# Tuning a minibinder against Perkinsus uracil phosphoribosyltransferase

The target is uracil phosphoribosyltransferase from Perkinsus, an enzyme that recycles uracil into nucleotides.

Target sequence, possibly one domain of the protein: MTSLIIDASDDAERARISEVICKHPKNVHILSPTLFLKSQMTILRDADTVKSAEFRRAADRITRLLVEEVINLGWIKCAEDVKVTTPTEETVKGVRLPEDHLMAVSIVRAGESMEAPVQEVFPEARIGKVLIQRDEETAMPKLFYIKLPEFKSSPHVLLLDPMLATGGSCIMAIKSLLEDPNCHIVESDIIFLNLISCPEGIENLTAAYPRVRIVSGCLDRGLNEKAYIVPGLGDFGDRYFGTQ

Starting binder, 65 residues: MKFKSLSELVDYVDEKYDFDDEDEAYKAVIDAYFDEFGGKLVIEGDYEVSQEEENGKKKIKIKKL

The two are predicted to dock like this:
């Protein structure tokens, strides 16, 4: 398919994405590296982006692209072949997004950044929160608190965390969601949205929960010795919320 | 009181009501948020914030004005 849309990726990035997609063709998706996406990512990566408002604006734009892509992938069931009547009395076939039975769950604190862009698309989405601490003795993630709205049957779950590094927090969050007695969540109804991922995090998550779907803004090279994504952008939470 | 985000509200509550740590303040604010809004996203606004004691634990209450 010939496209007028410019592909802004380089050879190393393209090869890295191809390898991951080939290995996980049904459940892992990386956003197309368009000029618009790259421009917003550049704002996030730039150490000179010191104003939280500028960082937030770019991050919110990327989150919006992630939400749109989840829909475009068909991962959320839409009402198709909907007929509407225009003010000129013409009938047009269209599509409607679901108005309910959808939950956005943020991994606190950074994942909360992604809630407003989700709600702009799904205004009736219910919000859940997962607060994960580091276990002081094991250095492993530990569930501190989970609060979810109730559902009679499994909703679509948009799990939100801007960074997929080792995957430890995400894996703990998914475990907690699946074990919750009040929501009846099904693994294949969980879609994880992140702005930046790396191969280790994707492999760890897909190995633990092979039915979870993943959409990432981009796929970075890997992790450094401190488990930060590289090249990455530093600490997303601090930069988004203006904390130190 | 006007807040732009849940995180800002947590910081205020943590400082004003002297919680043991930020995570405990966060939990208390999440509970108050769900009690008032039932899991709908309604963060920015003018709020009345208070603290009560329930079974020896701090309980935060919020109300949108």
């Amino acid at each position: 398919m010939t496209s007028l849309i410019i592909d802004a990726s380089d050879d190393a990035e393209r090869a890295r994405i191809s390898e991951v997609i080939c290995k996980h063709p049904k459940n892992v998706h990386i956003l197309s590296p368009t000029l618009f996406l790259k421009s917003q990512m550049t704002i996030l990566r730039d150490a000179d982006t010191v104003k939280s408002a500028e960082f937030r604006r770019a991050a919110d734009r990327i989150t919006r692209l992630l939400v749109e892509e989840v829909i475009n992938l068909g991962w959320i069931k839409c009402a198709e072949d909907v007929k509407v009547t225009t003010p000129t009395e013409e009938t047009v076939k269209g599509v409607r997004l679901p108005e309910d039975h959808l939950m956005a769950v943020s991994i606190v604190r950074a994942g909360e950044s992604m809630e407003a862009p989700v709600q702009e698309v799904f205004p009736e989405a219910r919000i859940g929160k997962v607060l994960i601490q580091r276990d002081e003795e094991t250095a492993m993630p530990k569930l501190f608190y989970i609060k979810l709205p109730e559902f009679k049957s499994s909703p679509h779950v948009l799990l939100l965390d801007p960074m997929l590094a080792t995957g430890g927090s995400c894996i703990m969050a998914i475990k907690s969601l699946l074990e919750d007695p009040n929501c009846h969540i099904v693994e294949s109804d969980i879609i994880f949205l992140n702005l930046i991922s790396c191969p280790e995090g994707i492999e760890n998550l897909t190995a633990a929960y092979p039915r979870v779907r993943i959409v990432s803004g981009c796929l970075d090279r890997g992790l450094n010795e401190k488990a930060y994504i590289v090249p990455g952008l530093g600490d997303f939470g601090d930069r988004y919320f203006g904390t130190q | 009181m006007k807040f732009k985000s849940l995180s800002e509200l947590v910081d205020y509550v943590d400082e004003k009501y002297d919680f043991d740590d930020e995570d405990e303040a966060y939990k208390a604010v999440i509970d108050a948020y769900f009690d008032e809004f039932g899991g709908k996203l309604v963060i920015e606004g003018d709020y009345e914030v208070s603290q009560e004691e329930e079974n020896g634990k701090k309980k935060i209450k919020i109300k949108k004005l």

The site spans helical target residues such as R109, E112 and Q119, strand residues such as I127, K129 and Y145, and nearby loops. All structures and binding effects here are computed, not measured in a laboratory.

Each design mutates the template, meaning the best binder so far, and is compared with it. Residues mentioned below belong to the binder if numbered under 50, and otherwise to the target.

## 1. S7F and V10K

Does a design with S7F and V10K, both in helix 1, bind better or worse than the start? Better, by prediction, and it becomes the template.

S7 hydrogen-bonds to target R109, whereas F7 packs against R109 and T243. V10 only grazes R109, and K10 has no lasting contact. Binder D11 and E22 lose their salt bridges to R109, and D23 leaves L131. The ring's packing may outweigh these losses, though neither mutation is tested alone.

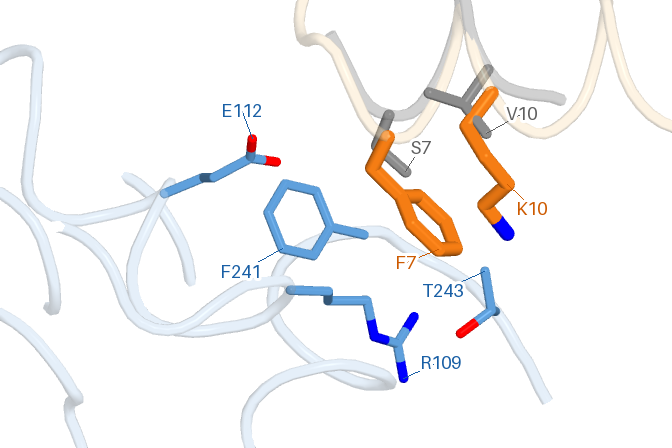
S7F and V10K near R109, E112, F241 and T243, with old side chains gray, new ones orange and target residues blue. Here and below, any dashes link polar atoms that lie close in one sampled model; the text follows the consensus of the predictions, so the two can differ.

## 2. D31F

Would D31F, in helix 2, be worth keeping? No, predicted binding declines sharply.

D31 packs against target Y145 and hydrogen-bonds to it. Phenylalanine cannot make that bond, which may explain the drop, but the design has no reliable pose to inspect.

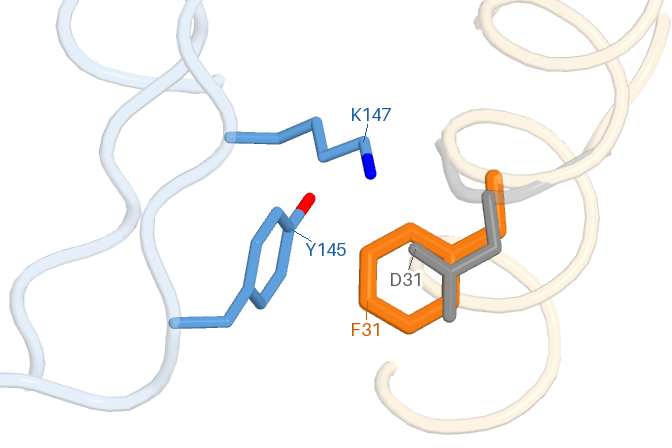
D31F with target Y145 and K147.

## 3. D23E and I43V

Do D23E in helix 2 and I43V in a loop weaken or strengthen the grip? They are predicted to weaken it.

E23 still packs against target Q133 and F144 but loses the hydrogen bond to Q133, perhaps because it is one carbon longer. V43 brushes Q119, where I43 had no stable contact. Binder Y26 also loses its bond to E112, and K27 leaves F144. Either mutation could be responsible.

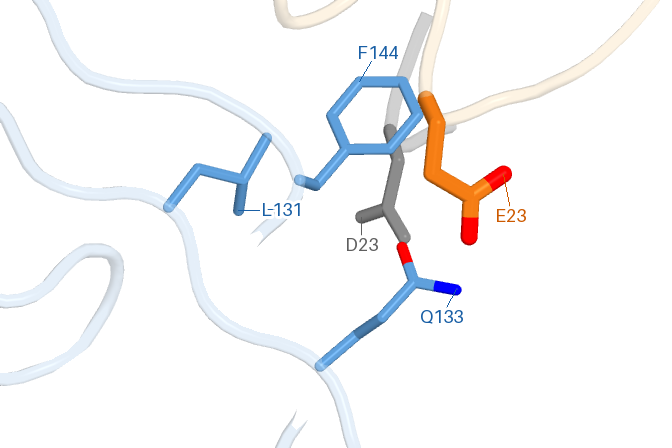
D23E with target L131, Q133 and F144.

## 4. L6E

Is L6E, in helix 1, worth synthesizing for tighter binding? No, it is expected to bind far worse.

L6 packs against target K129. E6 forms a salt bridge with that lysine but sits close to the acidic E112 and E115, and D31 stops packing on Y145. Repulsion and lost hydrophobic packing probably cost more than the bridge earns.

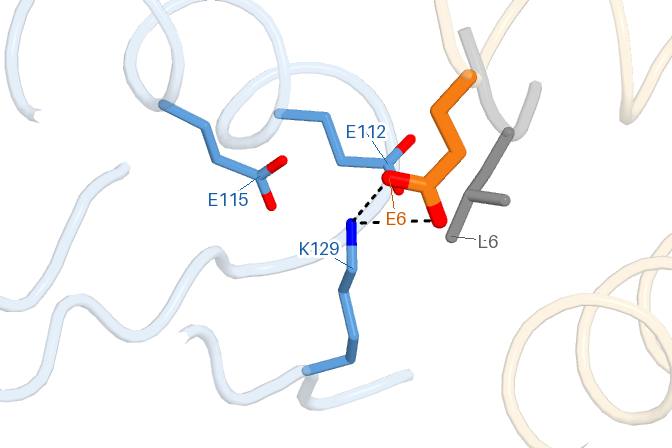
L6E with target E112, E115 and K129.

## 5. E24Y and D31M

Are E24Y and D31M, both in helix 2, neutral for binding? No, they are predicted to be strongly detrimental.

In the template, E24 rests on target F144 and D31 hydrogen-bonds to Y145. The new design cannot be placed with confidence. A second hydrophobic replacement for D31 again suggests that its polar bond matters, although E24Y may contribute.

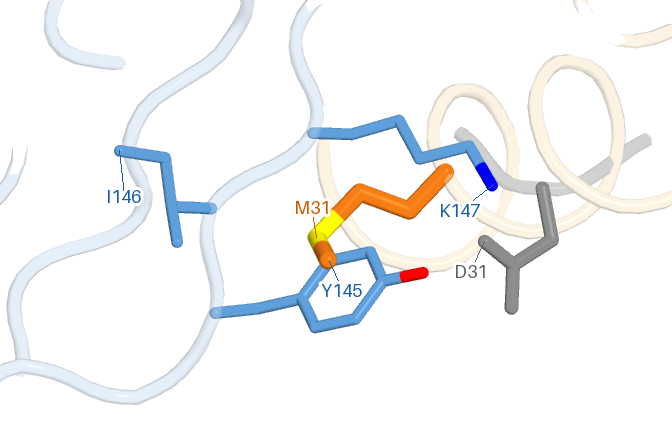
D31M laid onto the template's pose, with target Y145, I146 and K147.

## 6. L6I

Does the L6I design bind better or worse than the template? Worse, in the model.

The side chain's packing shifts from target K129 to E112. Isoleucine is as hydrophobic as leucine but branches nearer the backbone, so shape seems to matter at this helix 1 position.

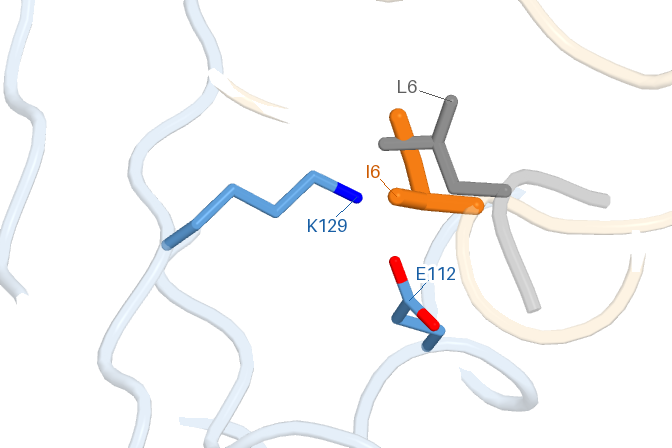
L6I with target E112 and K129.

## 7. K27F, D31S and F34E

Would K27F, D31S and F34E, along helix 2, be worth adopting? No, computed binding falls steeply.

K27 lies against target F144 and Y145, D31 bonds to Y145, and F34 packs on K147 and P149. Changing all three plausibly disrupts this face of the helix, but no dependable pose emerges and no single mutation can be blamed.

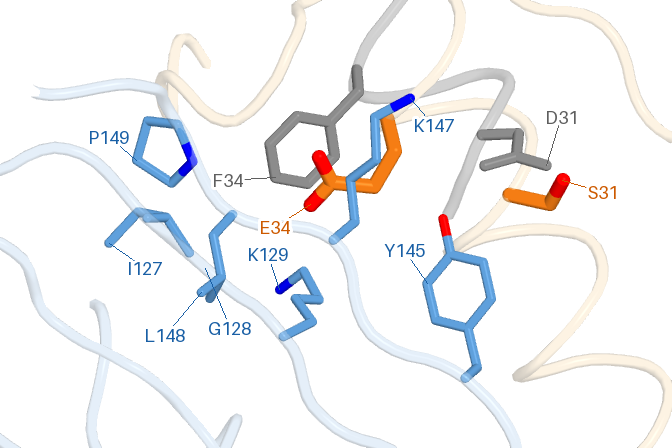
F34E and D31S with target I127, K129, Y145, K147 and P149.

## 8. I30K

Does I30K, in helix 2, loosen or tighten the grip? It is predicted to loosen it greatly.

I30 packs against target K129, Y145 and K147. Lysines offer hydrophobic stems as well as charged tips, so isoleucine suits this spot, while another lysine would probably be repelled. The design's pose is too uncertain to confirm this.

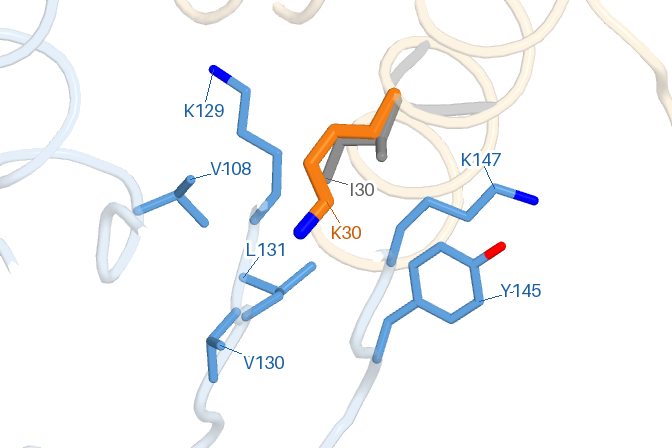
I30K laid onto the template's pose, with target K129, L131, Y145 and K147.

## 9. K27R, F34Y and K40T

Is a design with K27R and F34Y in helix 2, plus K40T in a loop, worth making? No, it is expected to bind much worse.

R27 keeps the contact with target Y145 but loses F144. Y34 packs on K147 and P149, as F34 does. Position 40 trades a glancing touch on R126 for equally light ones on Q119 and I127. These modest changes do not explain so large a drop.

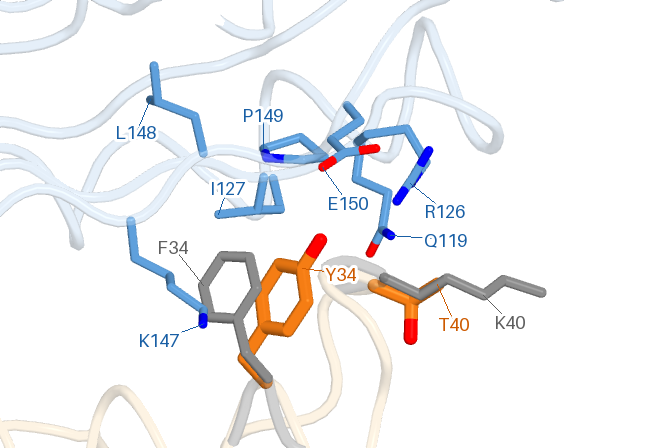
F34Y and K40T with target Q119, R126, I127, K147 and P149.

## 10. K4R

Is K4R, in the loop before helix 1, a neutral change? No, it is predicted to be beneficial, and this design becomes the template.

Both side chains sit near the like-charged target R56, but R4 also packs against it. Arginines can stack their flat ends despite their charge. The backbones of L6 and F7 gain hydrogen bonds to E112, and D23 regains L131, so the benefit may come from a better-seated binder.

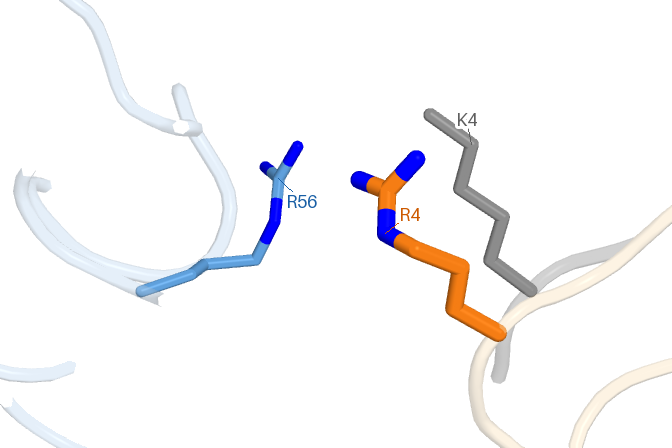
K4R with target R56.

## 11. Y26D

Does the design with Y26D, in helix 2, bind better or worse than the template? Worse, according to the prediction.

Y26 packs against target V108, R109, E112 and L131 and hydrogen-bonds to E112. D26 retains only R109 and L131, forming a salt bridge with R109. K10 gains a bridge to E112, but L6 and F7 lose their backbone bonds to it, and L6 leaves K129. Two charge pairs apparently cannot replace the ring.

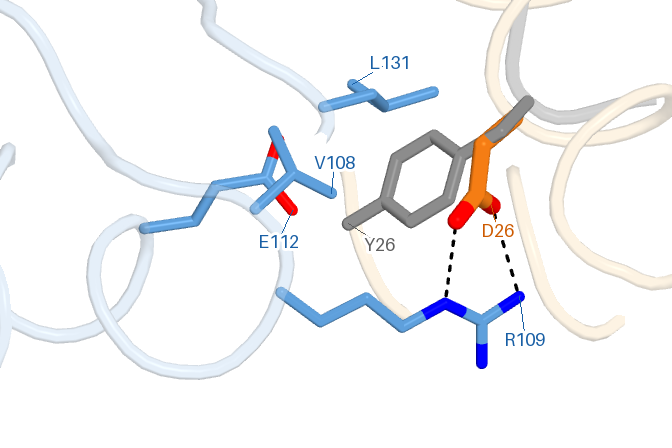
Y26D with target V108, R109, E112 and L131.

## 12. L6A, I30R and V42A

Would L6A in helix 1, I30R in helix 2 and V42A in a loop be worth keeping? No, modelled binding declines severely.

No trustworthy pose results. Alanine shortens the side chain that packs on target K129, and arginine puts positive charge where I30 meets K129, Y145 and K147. V42 has no regular target contact to lose. The result fits design 8 without isolating I30R.

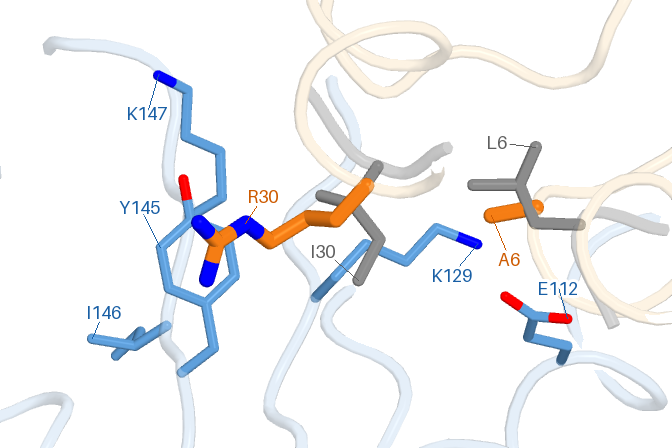
I30R and L6A laid onto the template's pose, with target E112, K129, Y145 and K147.

## 13. K10A, L41M and E44D

Do K10A in helix 1 and the loop mutations L41M and E44D weaken or strengthen the grip? Neither: the predicted grip is essentially unchanged, and the template stays.

Positions 10 and 44 make no persistent target contact before or after. M41 keeps leucine's packing on target Q119 and I127 and its backbone bond to Q119, losing only E115. One flexible hydrophobic side chain seems able to stand in for the other.

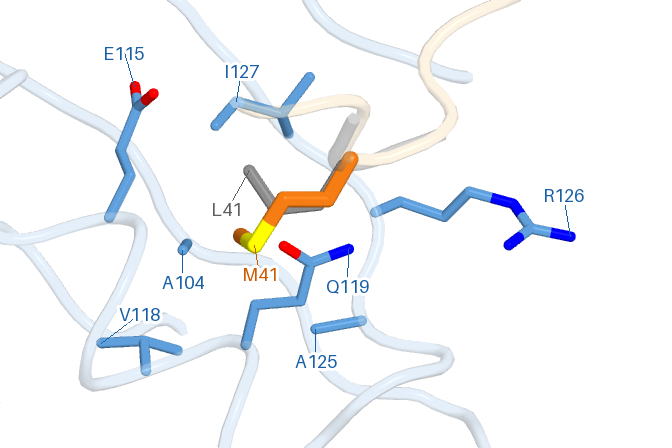
L41M with target E115, Q119, A125 and I127.

## 14. D23M and Y26D

Is a design with D23M and Y26D, both in helix 2, worth synthesizing? No, it is expected to bind worse.

M23 keeps the packing on target L131, Q133 and F144 but loses the bond to Q133. D26 trades tyrosine's contacts for a salt bridge with R109. K10 gains E112 and I30 gains L131, while R4 and L6 lose contacts. Y26D is already unfavorable alone, so the effect of D23M is unclear.

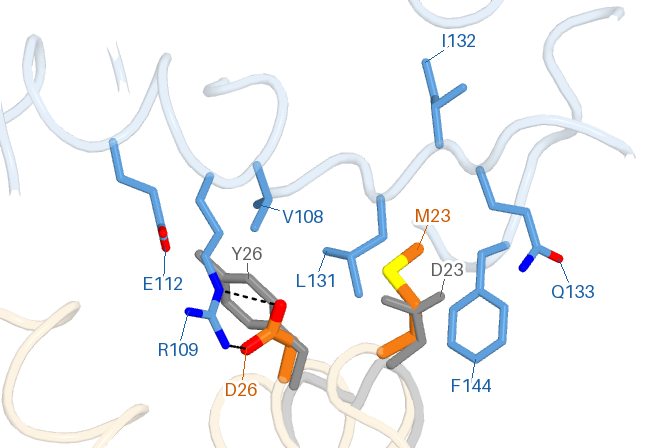
D23M and Y26D with target R109, E112, L131, Q133 and F144.

## 15. D11N, L41M and I43L

Are D11N in helix 1 and the loop mutations L41M and I43L neutral together? No, they improve predicted binding, giving a new template.

Position 11 stays clear of the target. M41 keeps leucine's contacts with target E115, Q119 and I127 and adds A125. L43 keeps A116 and Q119 and adds E115, while R4 stops packing on R56. Broader loop packing is a plausible cause, but L41M also appears in the neutral design 13, so it cannot take the credit alone.

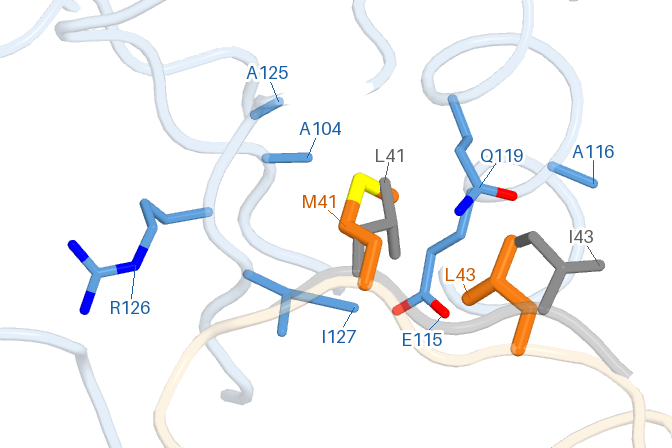
L41M and I43L with target E115, A116, Q119, A125 and I127.

## 16. Y26D

Built on this template, does a Y26D design bind better or worse? Far worse, by prediction.

D26 again forms a salt bridge with target R109 while giving up V108 and E112. L6 leaves K129, F7 loses its backbone bond to E112, and D23 leaves L131. The tyrosine appears to support contacts in both helices.

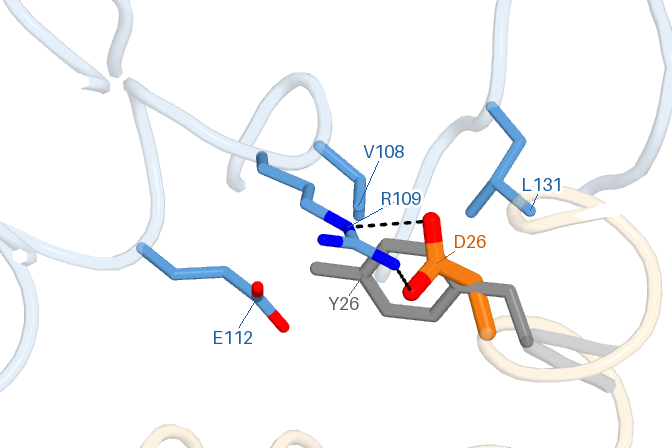
Y26D with target V108, R109, E112 and L131.

## 17. G39V

Would G39V, in the loop after helix 2, be worth keeping? No, computed binding drops heavily.

V39 preserves glycine's backbone hydrogen bond with target I127 and adds packing on R126 and P149, and R4 packs on R56 again. However, F34 loses P149 and D23 loses L131. Valine may crowd F34 or strain a backbone shape that glycine adopts easily.

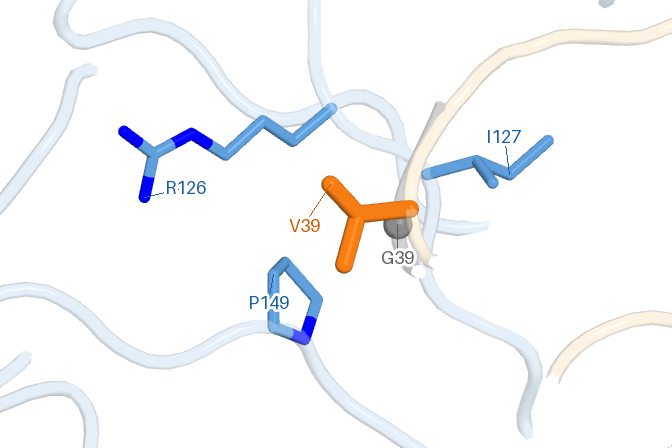
G39V with target R126, I127 and P149.

## What this target wants from a binder

The best is design 15, carrying K4R, S7F, V10K, D11N, L41M and I43L. It has a confidently modelled interface and is predicted to bind far better than the start.

Final sequence: MKFRSLFELKNYVDEKYDFDDEDEAYKAVIDAYFDEFGGKMVLEGDYEVSQEEENGKKKIKIKKL

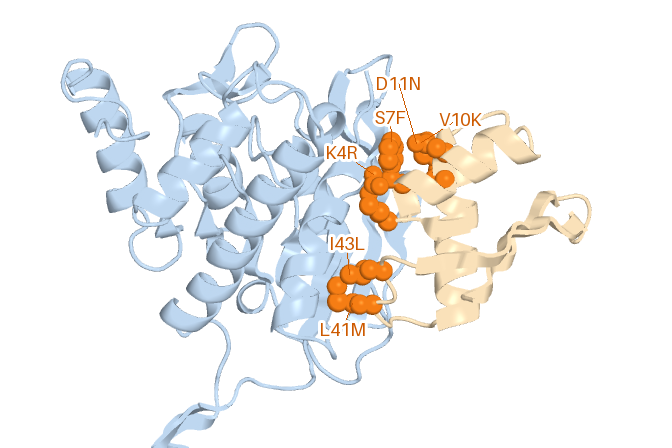
The final complex, with the target pale blue, the binder pale orange and the side chains that differ from the start as orange spheres.

Along helix 2, the predictions favor tyrosine at 26 against target V108, R109, E112 and L131, isoleucine at 30 among K129, Y145 and K147, and aspartate at 31 bonded to Y145. D23, K27 and F34 also look worth retaining, though they are only changed alongside other residues.

Near the N-terminus, they favor arginine at 4, leucine at 6 against target K129 and, less certainly, phenylalanine at 7 against R109, F241 and T243. In the later loop, they favor glycine at 39, pairing with the backbone of I127, and hydrophobic residues at 41 and 43 around E115 and Q119, with methionine and leucine the best pair tried.

They argue against glutamate or isoleucine at 6, positive charge at 30, bulky hydrophobic residues at 31 and valine at 39. On this charged surface, trading a well-packed side chain for a salt bridge, as at 6 and 26, lowers predicted binding each time.